# Fitting a helical minibinder to a polar, loop-rich surface

A polar protein surface poses a problem of exchange. Its charged side chains and exposed backbone already form hydrogen bonds with water, and a binder must replace those bonds with well-placed ones of its own. The target here, a C_GCAxxG_C_C family protein from Spirochaetota, presented such a surface, built from glycine-containing loops and parts of neighboring helices.

Target sequence: MQEEYVKRAMQLRKEGCNCAQAVACTFCDEVGLSEQTLFSVMEGFGGGMGAHQATCGAVSGAVAVVGLLTSKGSVEAATKSLSYSRSAAILTEFLDKNGSLVCKDLLGDETGHVLQTCDGCVEDAVRMVHNLLQKAIKENN

Starting binder, 90 residues: GEEGLSPEEIQALLREILAEMEEARKDASPEMAALYDEAIELARKSPRLAKYIRNSVVGYQRSVEAGSDEDHAIIDARDILDALRIMAAQ

Predicted complex (target, then binder):
């Protein structure tokens, strides 16, 4: 089951999606948005938001999915604290496993040491989002 | 852009980056080697972007060497290098 999500993300990568698009679009059915919409929203987050300067695209995609799974879409619904706690949990797990959230650090652009591969980052992010989704389904049932 | 560097410091950094890319190119696949050729050409024309241009190929090659899919890496490197080419033209 989880491996089907990872396979889907790798297929999206093969089709030309960047890391952020691949992670987010893997969950389009679960978040209730079209693949085209998520593709467009996430396009600018790839490559560490351009040239490896910032957050890993896979992490950005995961955070976007978490927000979509969690938010009720208004200030009045007051879902920010839950969204933050879920995003922080994913980032903490990713950081603990891989040692950085920053694209250039992960790929070793300046250090020469790869902390995690690009595909490995996508796989990690998809697994972490899938785990969170399964927990959320359990809690509602 | 390396803000705060003199023109002389920028050229010294460029020479180091070009040497790094030329050395890395020797072990690259034909497809990655073609990207290195483009990156080297662009860095010569746009020294202030050389660091980001180097990152656009070297990081993905290391990712492939560590087990990432090369076709994915080629796509990623191409997209970022093309973006840097657009920036350099501005």
């Amino acid at each position: 089951m989880q491996e089907e999500y990872v396979k889907r993300a790798m297929q999206l990568r093969k089709e030309g999606c960047n890391c952020a698009q691949a992670v987010a679009c893997t969950f389009c059915d679960e978040v209730g948005l079209s693949e085209q919409t998520l593709f467009s929203v996430m396009e600018g987050f790839g490559g560490g938001m351009g040239a490896h300067q910032a957050t890993c695209g896979a992490v950005s995609g995961a955070v976007a999915v978490v927000g979509l799974l969690t938010s009720k879409g208004s200030v009045e619904a007051a879902t920010k604290s839950l969204s933050y706690s879920r995003s922080a949990a994913i980032l903490t797990e990713f950081l603990d496993k891989n040692g950085s959230l920053v694209c250039k650090d992960l790929l070793g652009d300046e250090t020469g040491h790869v902390l995690q591969t690009c595909d490995g980052c996508v796989e990690d992010a998809v697994r972490m989002v899938h785990n969170l989704l399964q927990k959320a389904i359990k809690e509602n049932n | 852009g390396e803000e705060g560097l003199s023109p002389e410091e920028i050229q010294a950094l460029l020479r180091e980056i070009l040497a790094e890319m030329e050395e890395a190119r020797k072990d690259a696949s034909p497809e990655m080697a073609a990207l290195y050729d483009e990156a080297i050409e662009l860095a010569r024309k746009s020294p202030r972007l050389a660091k980001y241009i180097r990152n656009s190929v070297v990081g993905y090659q290391r990712s492939v060497e560590a087990g990432s899919d090369e076709d994915h890496a080629i796509i990623d490197a191409r997209d970022i290098l093309d973006a840097l080419r657009i920036m350099a033209a501005q």

All structures and outcomes described here were computed predictions rather than measurements, and real binding may differ.

The starting binder engaged the target through helix 3, helix 4 and the loop between them. Helix 3 lay against target residues including His52, Leu107 and Asp109. The loop met target Thr117 and Asp119, while helix 4 reached target Arg13, Lys14, Gly16 and Ala51. Each variant was made from the current lead, the best design up to that point.

## A66M and S68H

Together, A66M and S68H were predicted to impair binding. Binder Ala66 had grazed target Val114 and Thr117, and binder Ser68 had hydrogen-bonded to target Asp119. The variant could not be placed reliably on the target. Crowding was a possible cause, but neither substitution could be blamed individually.

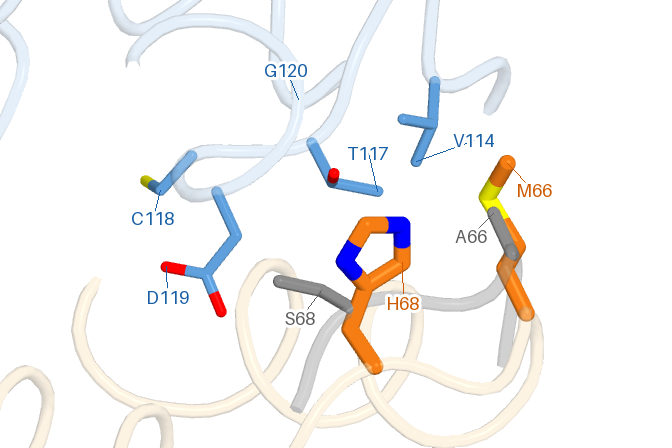
A66M and S68H near target Val114, Thr117 and Asp119, with old side chains in gray, new ones in orange and target residues in blue. Only one of the repeated predictions is pictured each time, with dashes for its possible hydrogen bonds; the text counts only contacts that most of the models share.

## G59I

The substitution G59I was expected to hurt binding. Gly59, in binder helix 3, had made only marginal contact with target Leu107 and Asp109. With isoleucine, no dependable binding arrangement emerged, perhaps because a branched hydrocarbon fitted poorly beside a carboxylate.

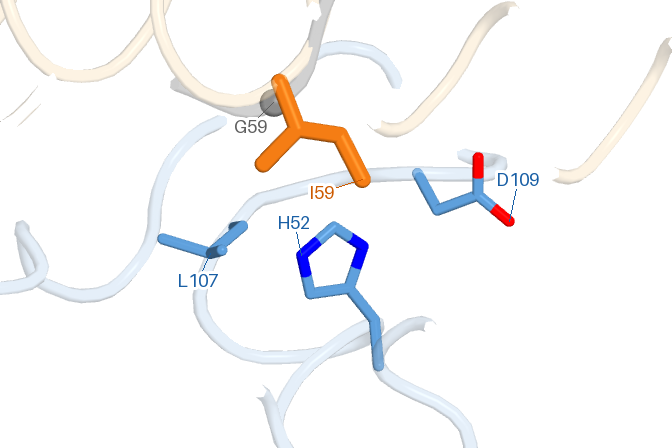
G59I with target His52, Leu107 and Asp109.

## S63R

S63R, also in helix 3, was predicted to be damaging. Binder Ser63 had rested against target Thr117 and hydrogen-bonded to the backbone of target Cys118. Arginine left the binder's placement uncertain, and it may have been too long for a position so close to the target's main chain.

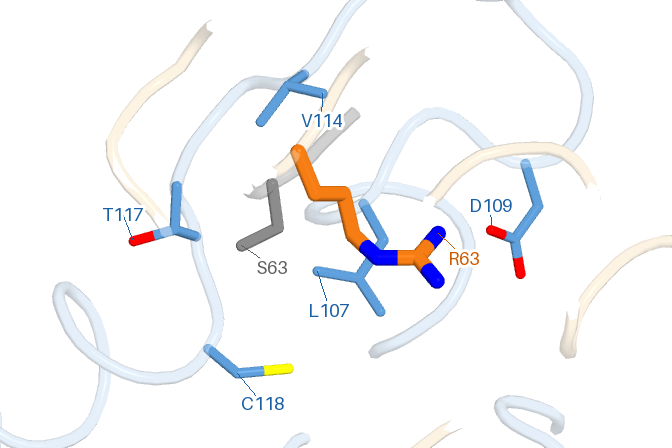
S63R with target Val114, Thr117 and Cys118.

## G59S

G59S was predicted to improve binding, and this variant became the current lead. Where glycine had offered no side chain, binder Ser59 hydrogen-bonded to target Asp109. A hydroxyl can donate to a carboxylate while taking up little room.

Along the same helix, binder Arg54 gained a salt bridge to target Glu110, binder Asn55 a hydrogen bond to target Asp109, and binder Arg62 a hydrogen bond to the backbone of target Gly112. These gains apparently outweighed losses farther along, where binder Ser63 and Ser68 gave up bonds to the target backbone.

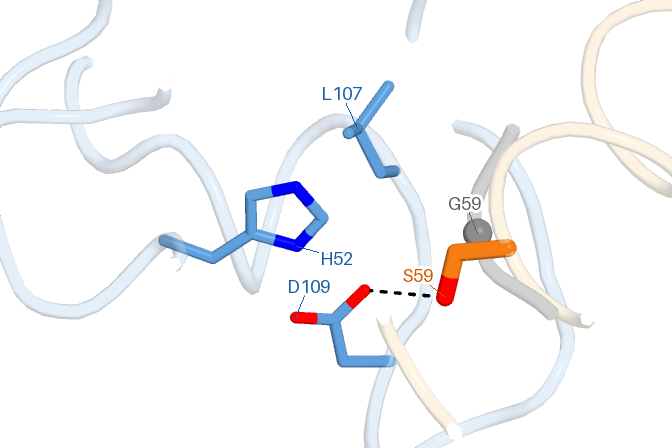
G59S with target His52, Leu107 and Asp109.

## N55R

In helix 3, N55R was predicted to impair binding. Binder Asn55 had hydrogen-bonded to target Asp109. Arginine formed salt bridges with target Asp109 and Glu110 and bonded to the backbone of target Ala51, but it also approached the positive charge of target Lys104. Meanwhile, binder Arg54 lost its bridge to Glu110, binder Tyr60 left target Leu107, and binder Arg62 lost its bond to target Gly112. The new attractions seemed to come at the expense of established ones.

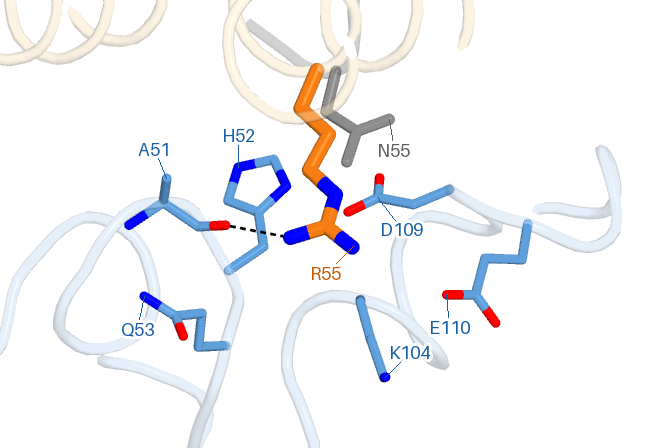
N55R with target Ala51, Lys104, Asp109 and Glu110.

## D76P

D76P was expected to hurt binding severely. Binder Asp76 had formed a salt bridge with target Arg13, and the proline variant yielded no credible complex. Proline removes both the charge and a backbone hydrogen-bond donor, so the penalty could have reflected the lost bridge, distortion of helix 4, or both.

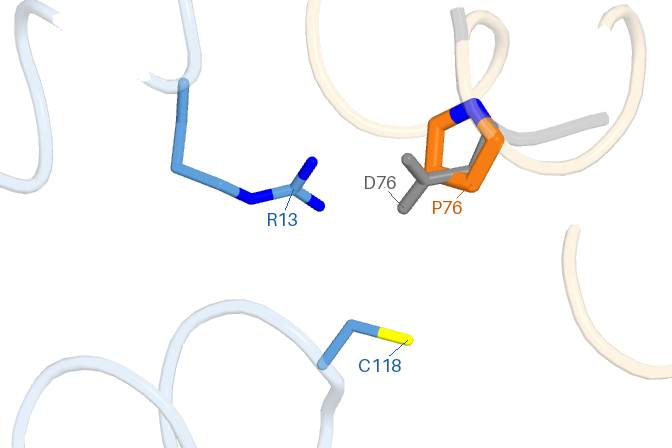
D76P with target Arg13 and Cys118.

## S59K

The S59K substitution was predicted to be highly damaging. It removed the hydroxyl that bonded to target Asp109, and although lysine might have paired with that carboxylate, the binder's position could no longer be assigned with confidence. Size probably mattered more here than complementary charge.

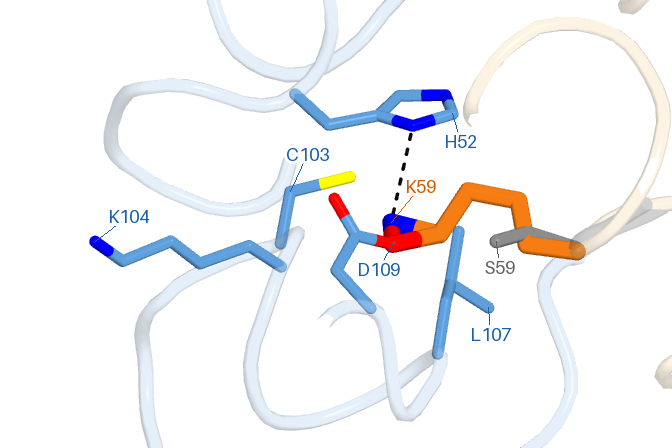
S59K with target His52, Lys104, Leu107 and Asp109.

## H72Y and L84Y

Combining H72Y and L84Y in helix 4 was predicted to impair binding. Binder His72 had hydrogen-bonded to target Asp119 and the backbone of target Lys14. Tyr72 still touched both but bonded instead to the backbone of target Met10. Binder position 84 only brushed target Ala51 with either side chain.

Elsewhere, binder Tyr52 lost contact with target Ala51 and Gln53, and the salt bridge from binder Arg54 disappeared. The larger rings may have shifted the binder, though their separate effects were unresolved.

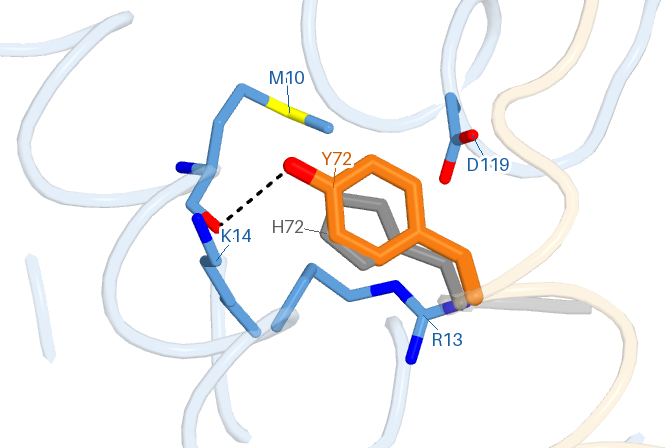
H72Y with target Met10, Arg13, Lys14 and Asp119.

## D69G

The loop substitution D69G was expected to hurt. Binder Asp69 had bonded to target Asp119 through its backbone, and glycine kept that bond, so the local contacts did not explain the result. Binder Arg62 lost its bond to target Gly112, possibly an indirect effect of a more flexible loop.

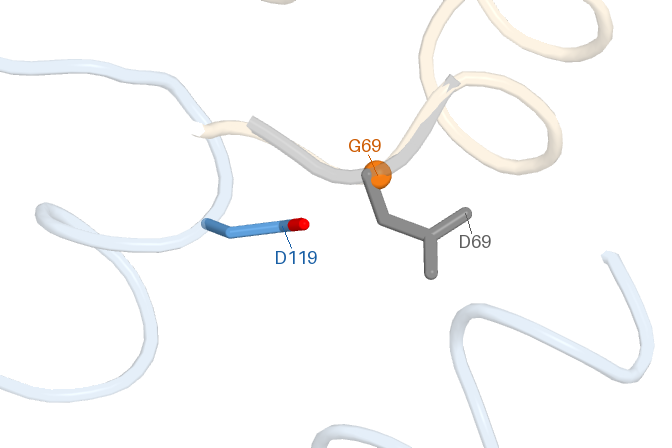
D69G with target Asp119.

## Y60W

Y60W was predicted to be damaging. From helix 3, binder Tyr60 had hydrogen-bonded to target His52 and lain against both that residue and target Leu107. Tryptophan made no persistent target contact, and binder Arg54 and Ser63 lost interactions too. An aromatic ring alone seemed insufficient without tyrosine's shape or hydroxyl.

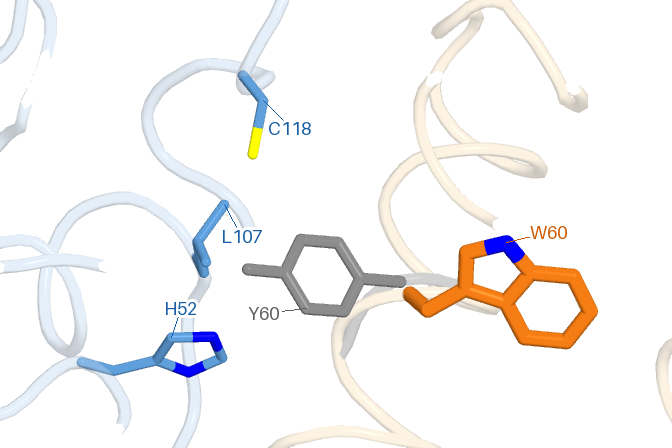
Y60W with target His52, Leu107 and Cys118.

## N55K

N55K was predicted to impair binding greatly. Lysine replaced asparagine's hydrogen bond to target Asp109 with a salt bridge and also touched target His52. As with arginine, however, binder Arg54, Tyr60 and Arg62 each lost an interaction. A long cation here appeared to unsettle helix 3's contacts, though these did not reveal why lysine fared worse than arginine.

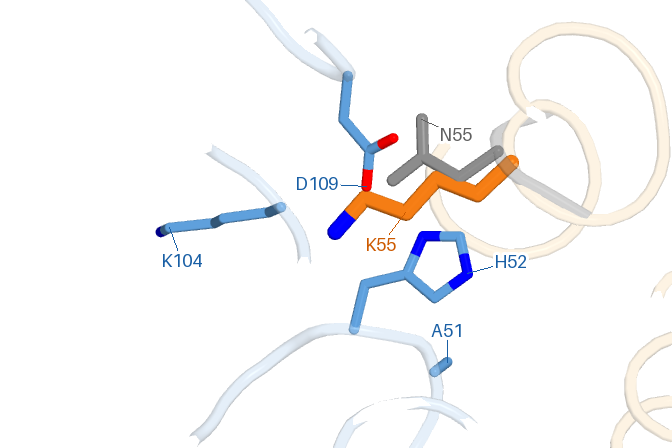
N55K with target His52, Lys104 and Asp109.

## R62Q and S68R

The pair R62Q and S68R was expected to hurt badly. Binder Arg62 had bonded to the backbone of target Gly108 and Gly112, whereas the shorter glutamine merely touched Gly112. Binder Arg68 formed a salt bridge with target Asp119 in place of serine's hydrogen bond, but it lay near the like charge of target Arg13. Binder Arg54, Ser63 and Asp69 also lost interactions. Either substitution, or both, could have been responsible.

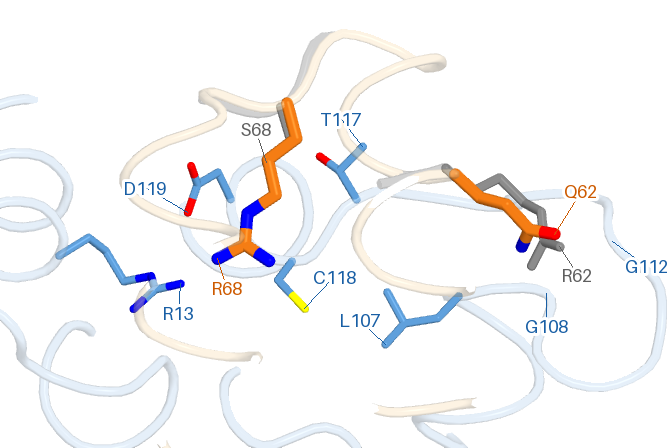
R62Q and S68R with target Arg13, Gly108, Gly112 and Asp119.

## I80E

I80E was predicted to be advantageous and joined G59S in the current lead. Ile80, in binder helix 4, had made nonpolar contact with target Ala51. Glutamate instead lay against target His52 and hydrogen-bonded to it, and binder Ser68 regained close contact with target Asp119. Providing a polar partner for the histidine ring plausibly accounted for the gain.

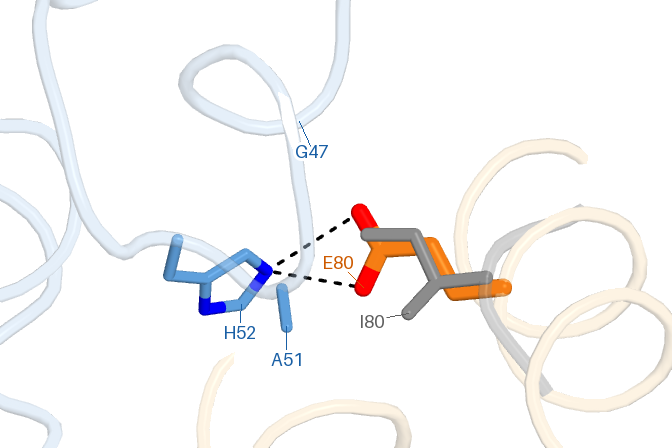
I80E with target Gly47, Ala51 and His52.

## I75T

I75T was predicted to be tolerated, leaving binding about the same, and it was not carried forward. Ile75 in binder helix 4 had covered target Gly16, which threonine scarcely reached. Binder Ser68 and His72 also lost some packing. These contacts apparently contributed little on balance.

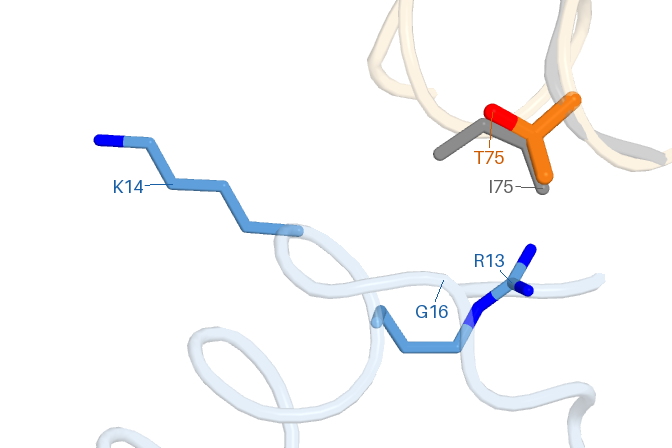
I75T with target Arg13, Lys14 and Gly16.

## S68V and E80Y

Made together, S68V and E80Y were predicted to be severely damaging. Valine could not reproduce the side-chain hydrogen bonding of binder Ser68 to target Asp119, and tyrosine replaced the carboxylate facing target His52 with a bulky ring. No trustworthy complex resulted, and the cost could not be divided between the substitutions.

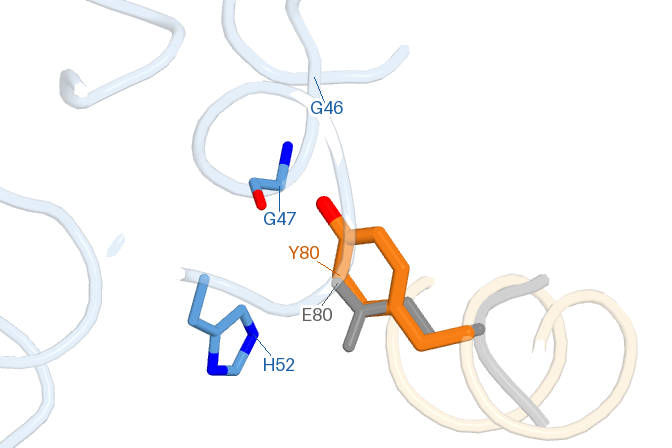
E80Y with target Gly46, Gly47 and His52.

## Y60V and D69P

Y60V with D69P was predicted to impair binding sharply. Binder Tyr60 had contacted target His52, Leu107 and Cys118, none of which valine engaged consistently. Binder Pro69 touched target Asp119 but, lacking an amide hydrogen, lost the backbone bond to it. The salt bridge from binder Arg54 also vanished. Both substitutions could have contributed.

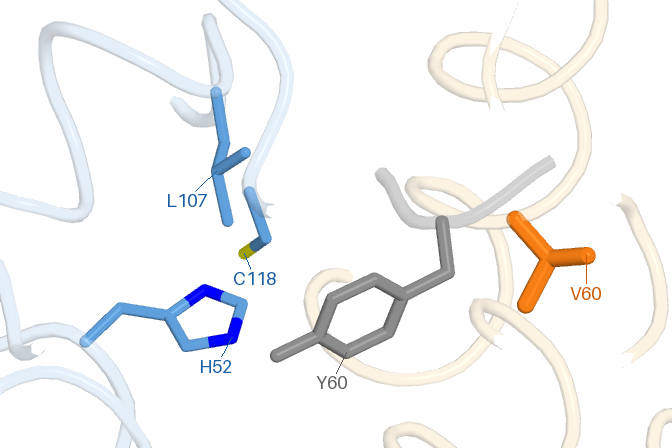
Y60V with target His52, Leu107 and Cys118.

## N55Y

The substitution N55Y was expected to hurt. Tyrosine stayed against target Asp109 but hydrogen-bonded to target Glu110 instead, and binder Glu80 lost its packing against target His52. Like arginine and lysine at this position, tyrosine cost binder Arg54 its bridge to Glu110, suggesting that large side chains interfered with their neighbor.

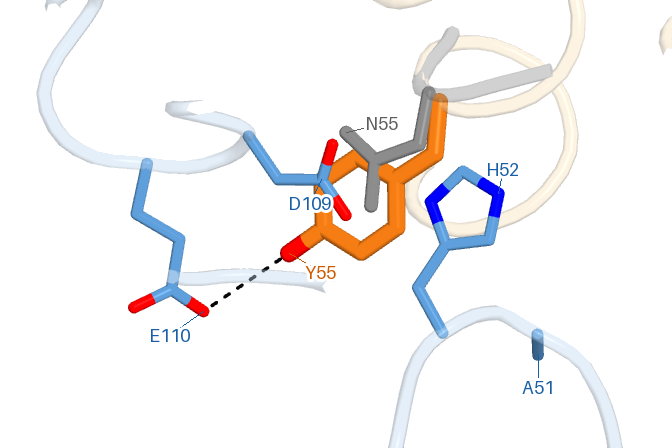
N55Y with target His52, Asp109 and Glu110.

## S68Q and I75R

Together, S68Q and I75R were expected to help, and both entered the current lead. Binder Gln68 preserved serine's bonds to target Asp119 and added one to the backbone of target Cys118. Binder Arg75 kept isoleucine's contact with target Gly16 while bonding to the backbone of target Arg13 and Lys14.

Long hydrogen-bond donors can reach exposed carbonyls, and the new bonds may have outweighed the interactions lost by binder Arg62 and Asp69. Neither substitution was tested alone, so the credit belonged to the pair.

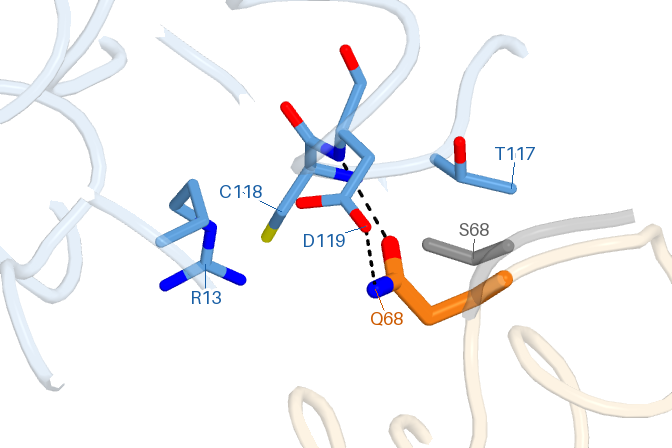
S68Q with target Arg13, Thr117, Cys118 and Asp119.

## S59E

S59E was predicted to be strongly damaging. Binder Ser59 had hydrogen-bonded to target Asp109, whereas glutamate pressed another negative charge against it. Repulsion and added bulk probably compounded the loss of that bond.

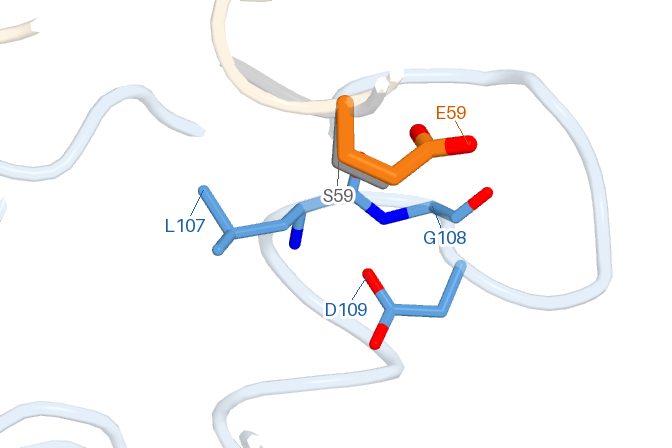
S59E with target Leu107, Gly108 and Asp109.

## The design carrying G59S, S68Q, I75R and I80E

The best design overall retained these four substitutions. It was predicted to bind far better than the starting design, with a confidently modelled interface.

Final sequence: GEEGLSPEEIQALLREILAEMEEARKDASPEMAALYDEAIELARKSPRLAKYIRNSVVSYQRSVEAGQDEDHAIRDARDELDALRIMAAQ

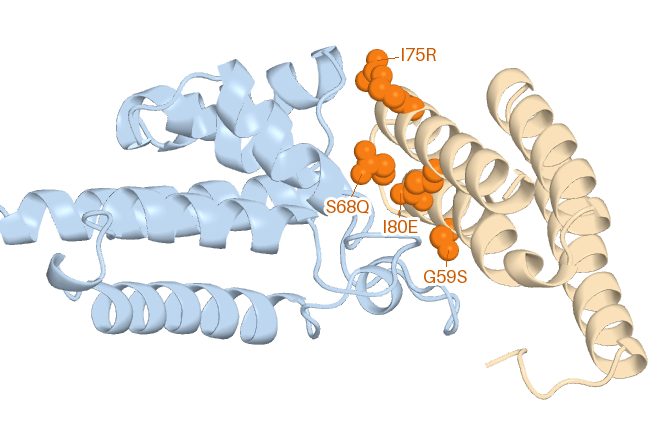
The final complex, with the target in pale blue, the binder in pale orange and the side chains that differ from the start as orange spheres.

## What this target wants from a binder

The predictions favored hydrogen-bonding side chains sized to their positions. In binder helix 3, that meant a small hydroxyl at 59 and a compact amide at 55, both facing target Asp109, with tyrosine at 60 against target His52 and Leu107. In binder helix 4, Glu80 supplied another partner for target His52, His72 bonded to target Asp119, and Asp76 paired with target Arg13. Binder Gln68 and Arg75, favored as a pair, reached the target backbone.

The predictions argued against large side chains at binder positions 55, 59 and 63, replacement of binder Tyr60, glycine at binder position 69 and proline at 76. Opposite charge alone was a poor guide, since lysine or arginine near target Asp109 was expected to hurt even when a salt bridge formed. The favored designs added polar contacts while leaving most of the surrounding network in place.